# Mutating a minibinder against a PTS EIIA type-4 domain-containing protein

Target, a bacterial PTS EIIA type-4 domain-containing protein: MNPNVELPRALVITHGEIAREMTHVVEMILGPVKGLEAMTNNGKSTDDITRTVGAWLEEPGPACVFIDDFGGSCATAARLAAKDRPDVAIVAGVNLAMLLGFITWRDSTEFPELVRKIIQKSREAITEIGAGS

Starting binder: GKEEVREYIDEIDAYAQSVPDPELSRRLSIMALGVQILFSMYLADGGEDDPSDFLEMLEAIMRAHDAASQGLPEEEEFRAMLDRLRALAQAL

All structures and binding effects here are computed, not measured.

## p.Ile61Tyr

When you put p.Ile61Tyr into the binder, predicted affinity falls. Ile61, on helix 3, rests against the target's Ile29. Tyrosine reaches the target's Leu30 too, and the binder's Met31 gains contact with Ile29. The extra packing doesn't explain the drop, though a large, polar-tipped ring may fit this aliphatic patch poorly.

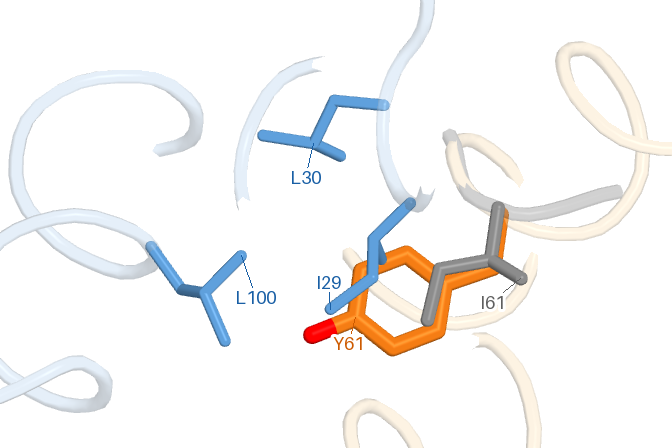
p.Ile61Tyr near the target's Ile29, Leu30 and Leu100, with the old side chain gray, the new one orange and target residues blue. Throughout, dashed lines are the polar contacts of just the one model drawn; the text counts only contacts that most of the models share.

## p.Glu56Gln

The p.Glu56Gln mutant's affinity is predicted to stay level with the starting template's. On helix 3, Glu56 hydrogen-bonds to the target's Ser108 but lies near the like-charged Asp107. Neutral glutamine bonds to Ser108, Asp107 and the backbone of Thr104. That looks tidier, but brings no clear benefit, and the template keeps glutamate.

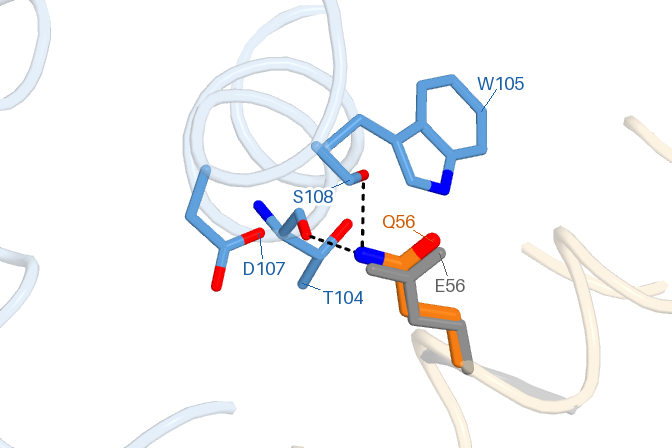
p.Glu56Gln with the target's Thr104, Trp105, Asp107 and Ser108.

## p.Met31Gln and p.Asp45Thr

With p.Met31Gln and p.Asp45Thr, computed affinity is neither gained nor lost. Met31 on helix 2 only grazes the target's Met28 and Ile29, while glutamine hydrogen-bonds to the Met28 backbone. In a binder loop, Thr45 leans on the target's Lys121, where aspartate just brushed Glu124. Neither mutation is kept.

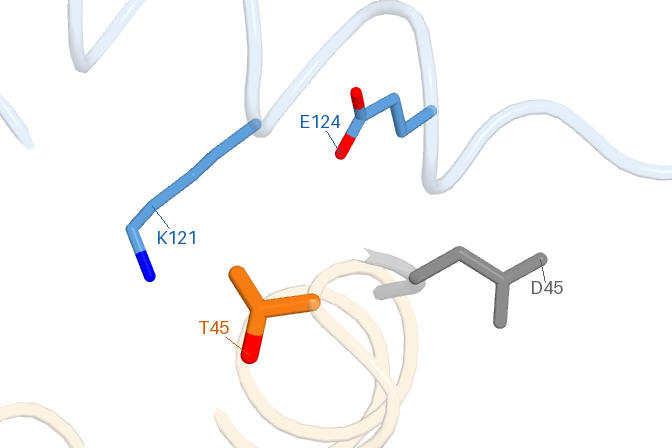
p.Asp45Thr near the target's Lys121 and Glu124, with the old binder overlaid on the new pose.

## p.Glu56Gln and p.Ile61Arg

Put p.Glu56Gln and p.Ile61Arg in together and predicted affinity falls sharply. No reliable bound arrangement emerges. Since Gln56 is tolerated alone, suspicion falls on Arg61, which would bring a charge to the target's hydrophobic Ile29.

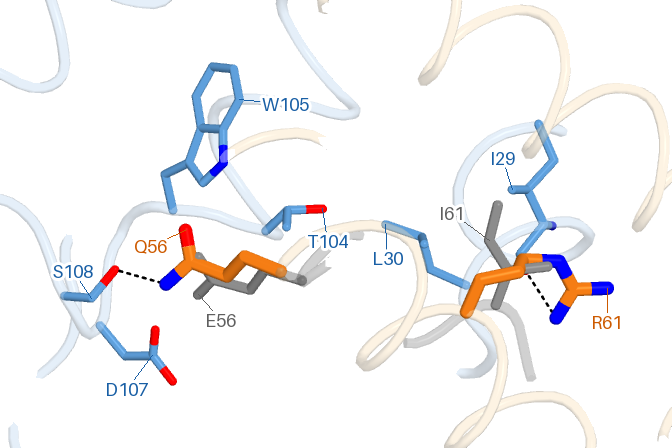
p.Glu56Gln and p.Ile61Arg with the target's Ile29, Leu30, Thr104, Trp105, Asp107 and Ser108.

## p.Ala60Lys and p.Glu77Arg

The affinity of the p.Ala60Lys, p.Glu77Arg mutant is expected to rise above the template's. Ala60, on helix 3, hardly reaches the target's Leu30. Lysine lays its long chain against the target's Thr104 and forms a salt bridge with Asp107. Position 77, on helix 4, makes no lasting target contact either way. The lysine is the likelier contributor, though it isn't tested alone. This becomes the template.

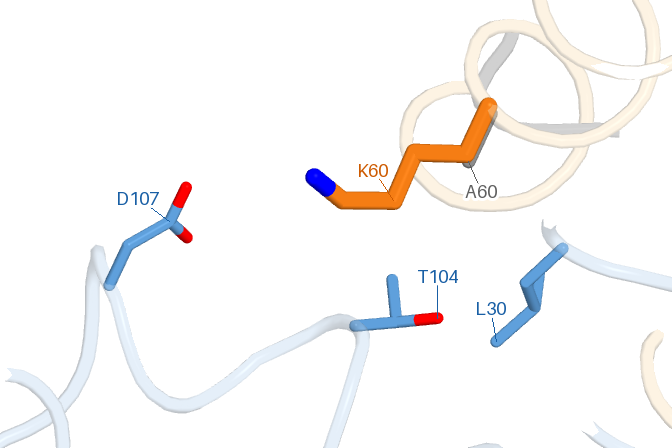
p.Ala60Lys with the target's Leu30, Thr104 and Asp107.

## p.Gly34Met, p.Met41Ala and p.Lys60Phe

As a result of p.Gly34Met, p.Met41Ala and p.Lys60Phe, much predicted affinity is lost. The complex can't be modelled with confidence, so the causes are guesses. Met34 adds bulk to helix 2 near the target's Ile29 and Leu100. Ala41 is probably too short to replace methionine against the target's Ala97, Trp105 and Lys121, and Phe60 cannot form the Asp107 salt bridge.

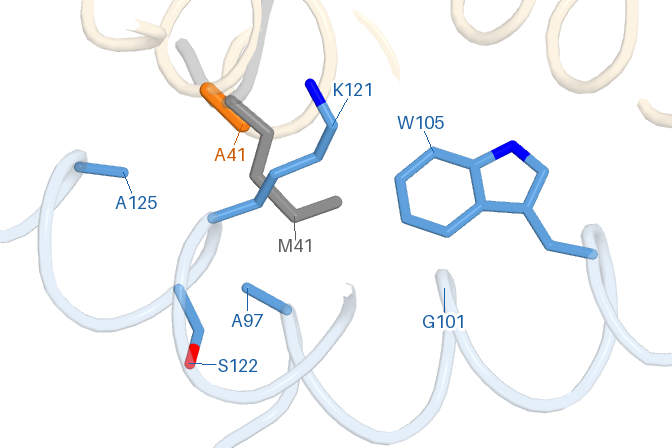
p.Met41Ala overlaid on the earlier pose, with the target's Ala97, Gly101, Trp105, Lys121, Ser122 and Ala125.

## p.Leu38Ser

When you introduce p.Leu38Ser, modelled affinity rises. Leu38 on helix 2 sits against the target's Leu100, while serine has no persistent target contact. Elsewhere, the binder's Glu56 settles onto the target's Trp105. Removing bulk may let the helices seat better, although the contacts explain this only partly. Ser38 joins the template.

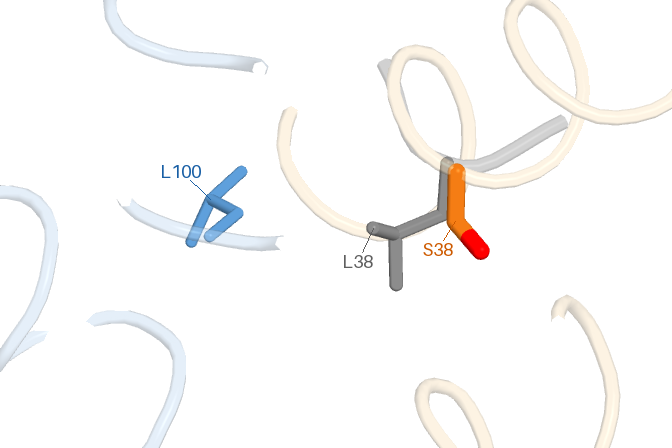
p.Leu38Ser beside the target's Leu100.

## p.Ile37Tyr, p.Asp53Tyr and p.Ala64Phe

The mutant with p.Ile37Tyr, p.Asp53Tyr and p.Ala64Phe sinks far below the template in predicted affinity. On helix 2, Tyr37 meets the same target residues as isoleucine: Leu96, Ala97 and Leu100. On helix 3, Tyr53 touches the target's Gly101 and Trp105 but gives up aspartate's salt bridges to Lys117 and Lys121. Phe64 extends from the target's Leu30 to Gly31 and Pro32.

Meanwhile the binder's Glu56 and Met57 come off Trp105, and Glu56 loses its Ser108 hydrogen bond. The added rings may displace helix 3, on top of removing a useful charge.

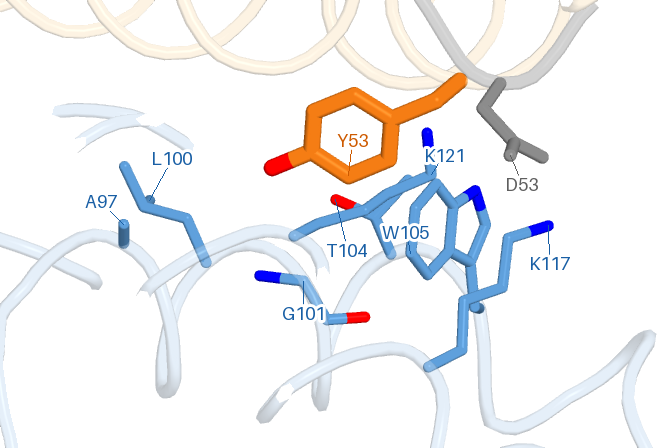
p.Asp53Tyr with the target's Ala97, Leu100, Gly101, Thr104, Trp105, Lys117 and Lys121.

## p.Asp45Arg, p.Gly46Arg and p.Asp53Tyr

Combining p.Asp45Arg, p.Gly46Arg and p.Asp53Tyr costs predicted affinity. In this template, the loop's Asp45 pairs with the target's Lys121, despite the nearby Glu124. Arg45 loses that pairing, while Arg46 makes a new salt bridge to Glu124. Tyr53 lies against the target's Trp105, Lys117 and Lys121 without charge pairing, and the binder's Glu56 leaves Trp105. Stripping acids from beside these lysines seems a poor trade.

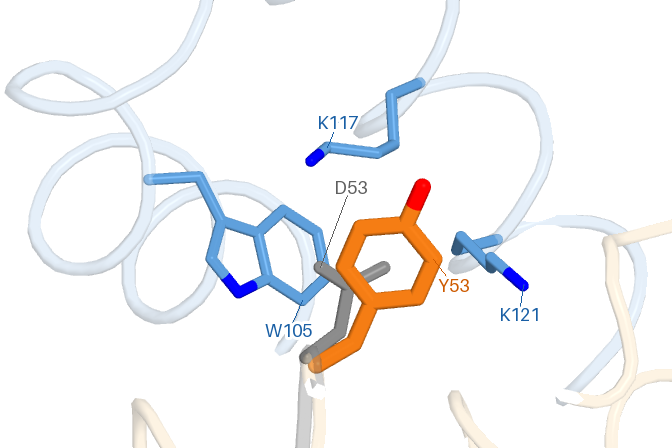
p.Asp53Tyr beside the target's Trp105, Lys117 and Lys121.

## p.Gly34Trp, p.Asp53Phe and p.Ala64Leu

When you add p.Gly34Trp, p.Asp53Phe and p.Ala64Leu, expected affinity drops steeply. No trustworthy complex is available to inspect. Phe53 cannot form salt bridges with the target's lysines, Trp34 may crowd its Ile29 and Leu100, and Leu64 adds bulk by its Leu30. The blame can't be assigned to any one mutation.

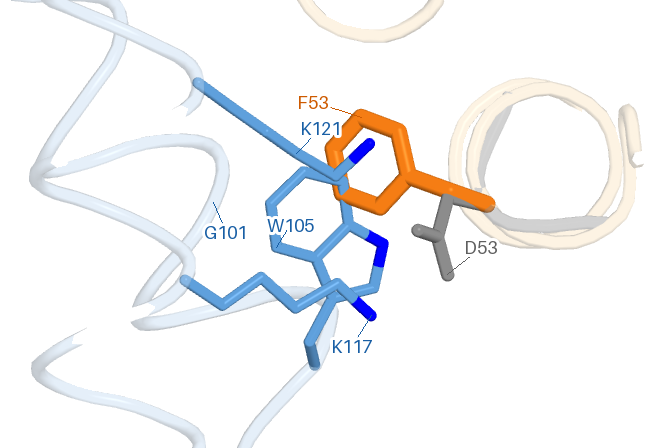
p.Asp53Phe overlaid on the earlier pose, with the target's Gly101, Trp105, Lys117 and Lys121.

## p.Glu48Leu, p.Glu56Asp and p.Ala64Asn

Computed affinity for the p.Glu48Leu, p.Glu56Asp, p.Ala64Asn mutant roughly matches the template's. Loop position 48 has no regular target contact before or after. The shorter Asp56 only skims the target's Thr104 and Trp105 and loses the Ser108 hydrogen bond. Asn64 keeps alanine's contact with the target's Leu30, adds Gly31, and hydrogen-bonds to the backbone of Met28 and Ile29. Gains and losses may cancel, and nothing is carried forward.

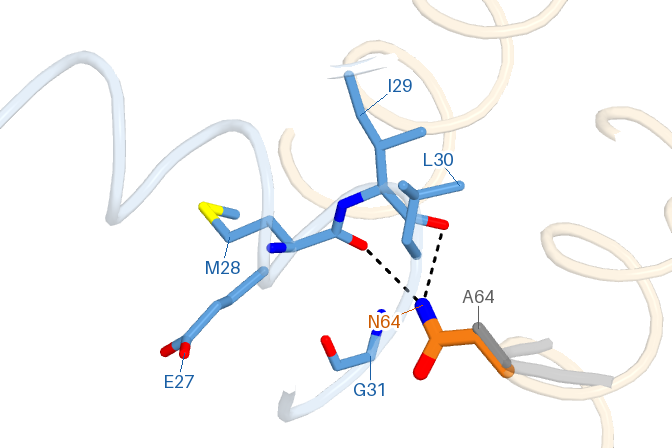
p.Ala64Asn with the target's Glu27, Met28, Ile29, Leu30 and Gly31.

## p.Leu33Phe, p.Ser38Gly and p.Ala64His

As a result of p.Leu33Phe, p.Ser38Gly and p.Ala64His, predicted affinity is gained. On helix 2, Phe33 presses against the target's Leu96, which leucine scarcely reached, and position 38 stays out of contact. His64 lies against the target's Leu30 and Gly31 and hydrogen-bonds to the Met28 backbone, plausibly a good match for a helix end with exposed carbonyls.

The binder's Ile30 and Asp53 also gain packing on the target's Val25 and Lys117, respectively, while Glu56 leaves Thr104. The mutations aren't tested separately, and all three enter the template.

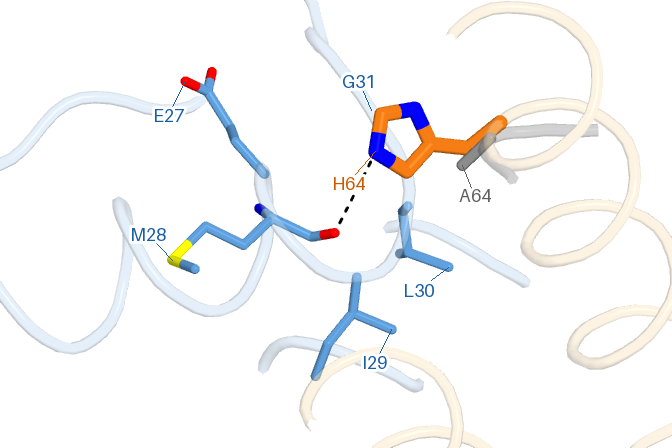
p.Ala64His with the target's Glu27, Met28, Ile29, Leu30 and Gly31.

## p.Asp53Glu

Put in p.Asp53Glu and computed affinity falls. Glutamate keeps the salt bridges to the target's Lys117 and Lys121 and the backbone hydrogen bond with Trp105, but no longer nestles against Lys121. The binder's Ile30 and Ile37 lose the target's Val25 and Leu96, respectively, although its Lys60 and His65 gain hydrogen bonds to the target backbone. The extra methylene apparently shifts the fit, so charge alone isn't enough.

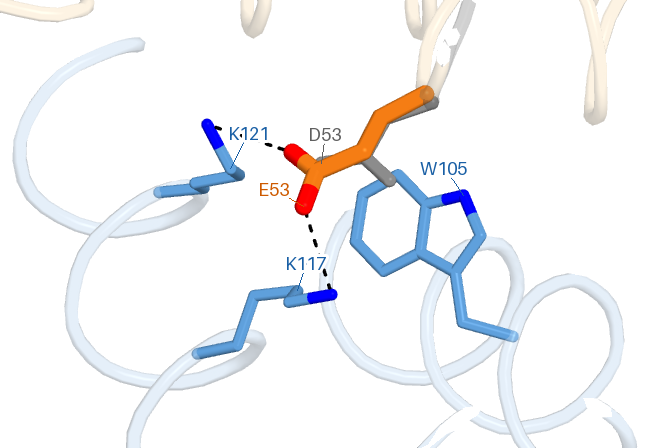
p.Asp53Glu with the target's Trp105, Lys117 and Lys121.

## p.Phe33Ile, p.Ser40Asn and p.Asp53Asn

The p.Phe33Ile, p.Ser40Asn, p.Asp53Asn mutant's modelled affinity lands well below the template's. Ile33 loses the target's Leu96, and Asn40 on helix 2 only brushes Ala125, as serine did. Asn53 keeps aspartate's size but swaps its salt bridges for a hydrogen bond to the target's Lys117. The binder's Ile30 also leaves Val25. Lost packing and lost charge may both contribute.

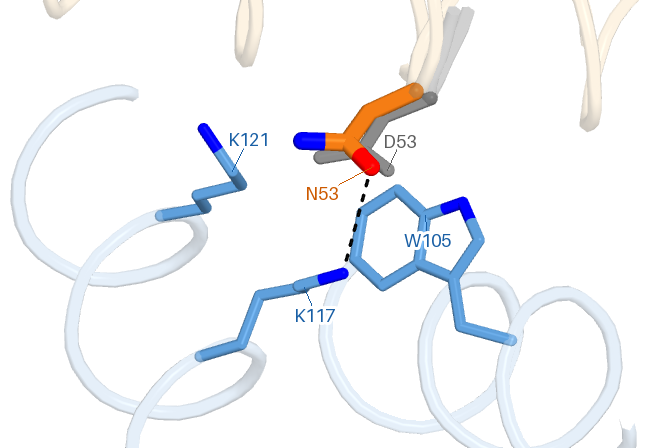
p.Asp53Asn with the target's Trp105, Lys117 and Lys121.

## p.Asp53Tyr

With p.Asp53Tyr alone, predicted affinity is lost. Tyrosine preserves the backbone hydrogen bond to the target's Trp105 and the packing against Trp105, Lys117 and Lys121. Only the salt bridges disappear, which makes this the cleanest hint that the charge matters.

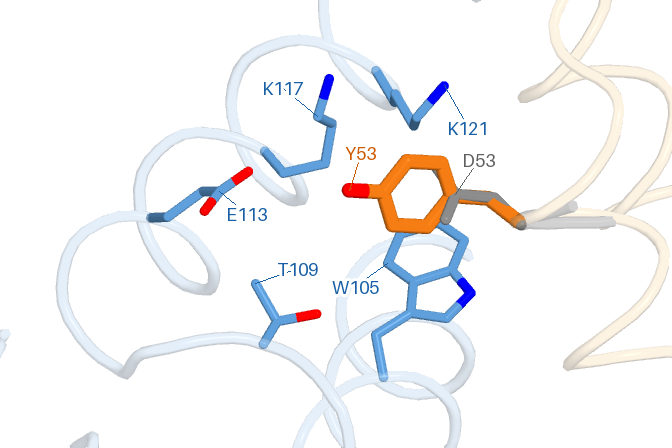
p.Asp53Tyr with the target's Trp105, Thr109, Glu113, Lys117 and Lys121.

## p.Lys60Gln and p.His64Leu

When you make p.Lys60Gln and p.His64Leu, modelled affinity falls a long way. Gln60 abandons the target's Thr104 and Asp107 for Leu30, hydrogen-bonding to its backbone. Leu64 touches the target's Ile29, Leu30 and Gly31 but cannot make histidine's hydrogen bond to Met28. The new contacts seem a poor substitute for the old polar ones.

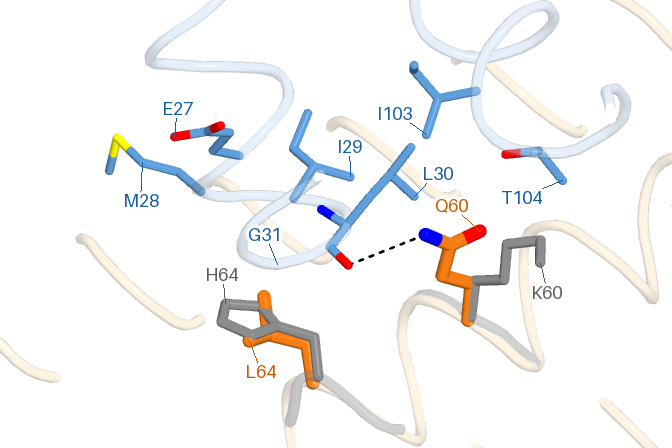
p.His64Leu and p.Lys60Gln with the target's Glu27 through Gly31, Ile103 and Thr104.

## p.Asp53Gln, p.Met57Thr and p.Lys60Thr

The mutant carrying p.Asp53Gln, p.Met57Thr and p.Lys60Thr has a predicted affinity far below the template's. Gln53 replaces its predecessor's salt bridges with a hydrogen bond to the target's Lys121. Thr57, on helix 3, hydrogen-bonds to the target's Thr104 and Trp105 but loses methionine's reach to Leu100. Thr60 touches Leu30 and Thr104 without pairing with Asp107. The binder's Asp45 also loses Lys121, and Glu56 leaves Trp105. Neutral hydrogen bonds apparently can't replace this much charge pairing and packing.

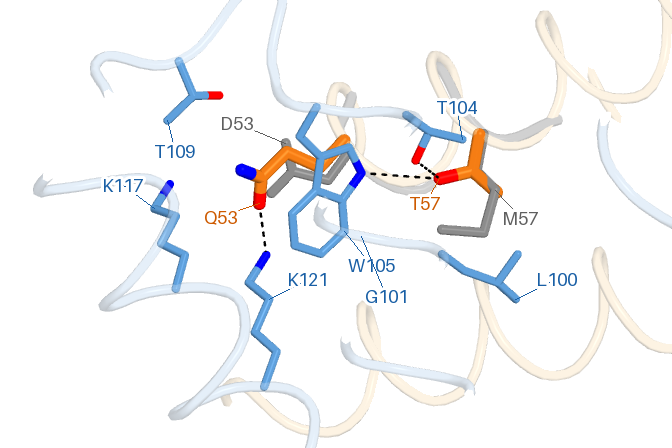
p.Asp53Gln and p.Met57Thr with the target's Leu100, Gly101, Thr104, Trp105, Thr109, Lys117 and Lys121.

## What this target wants

The best design carries p.Leu33Phe, p.Leu38Gly, p.Ala60Lys, p.Ala64His and p.Glu77Arg. It has a confidently modelled interface and far better predicted binding than the start.

Final binder: GKEEVREYIDEIDAYAQSVPDPELSRRLSIMAFGVQIGFSMYLADGGEDDPSDFLEMLEKIMRHHDAASQGLPEEERFRAMLDRLRALAQAL

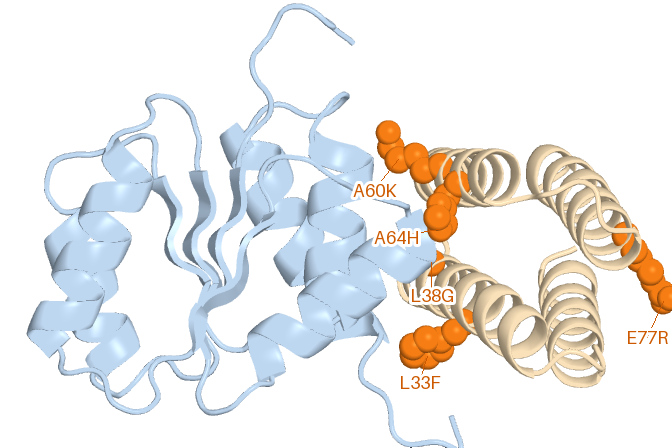
The final complex, with the target pale blue, the binder pale orange and side chains that differ from the start as orange spheres.

The predictions favor a hydrophobic center. The binder's Ile30 and Ile61 cover the target's Ile29, Phe33 and Ile37 meet Leu96, Met41 lies on Ala97 and Trp105, and Met57 reaches Leu100 and Thr104. Binder position 38 does better small, and the mutants with bulk at 34 fare badly, though always alongside other mutations.

Around that center, they favor matched polar side chains. The best-supported is the binder's Asp53, facing the target's Lys117 and Lys121, where both charge and short length seem to count. Lysine at binder position 60 complements the target's Asp107, and histidine at 64 offers a hydrogen bond to its Met28 backbone, though neither is isolated. Binder position 56 accepts glutamate or glutamine. On these predictions, avoid replacing Asp53, putting tyrosine or arginine at 61, or trading the salt bridges for extra packing.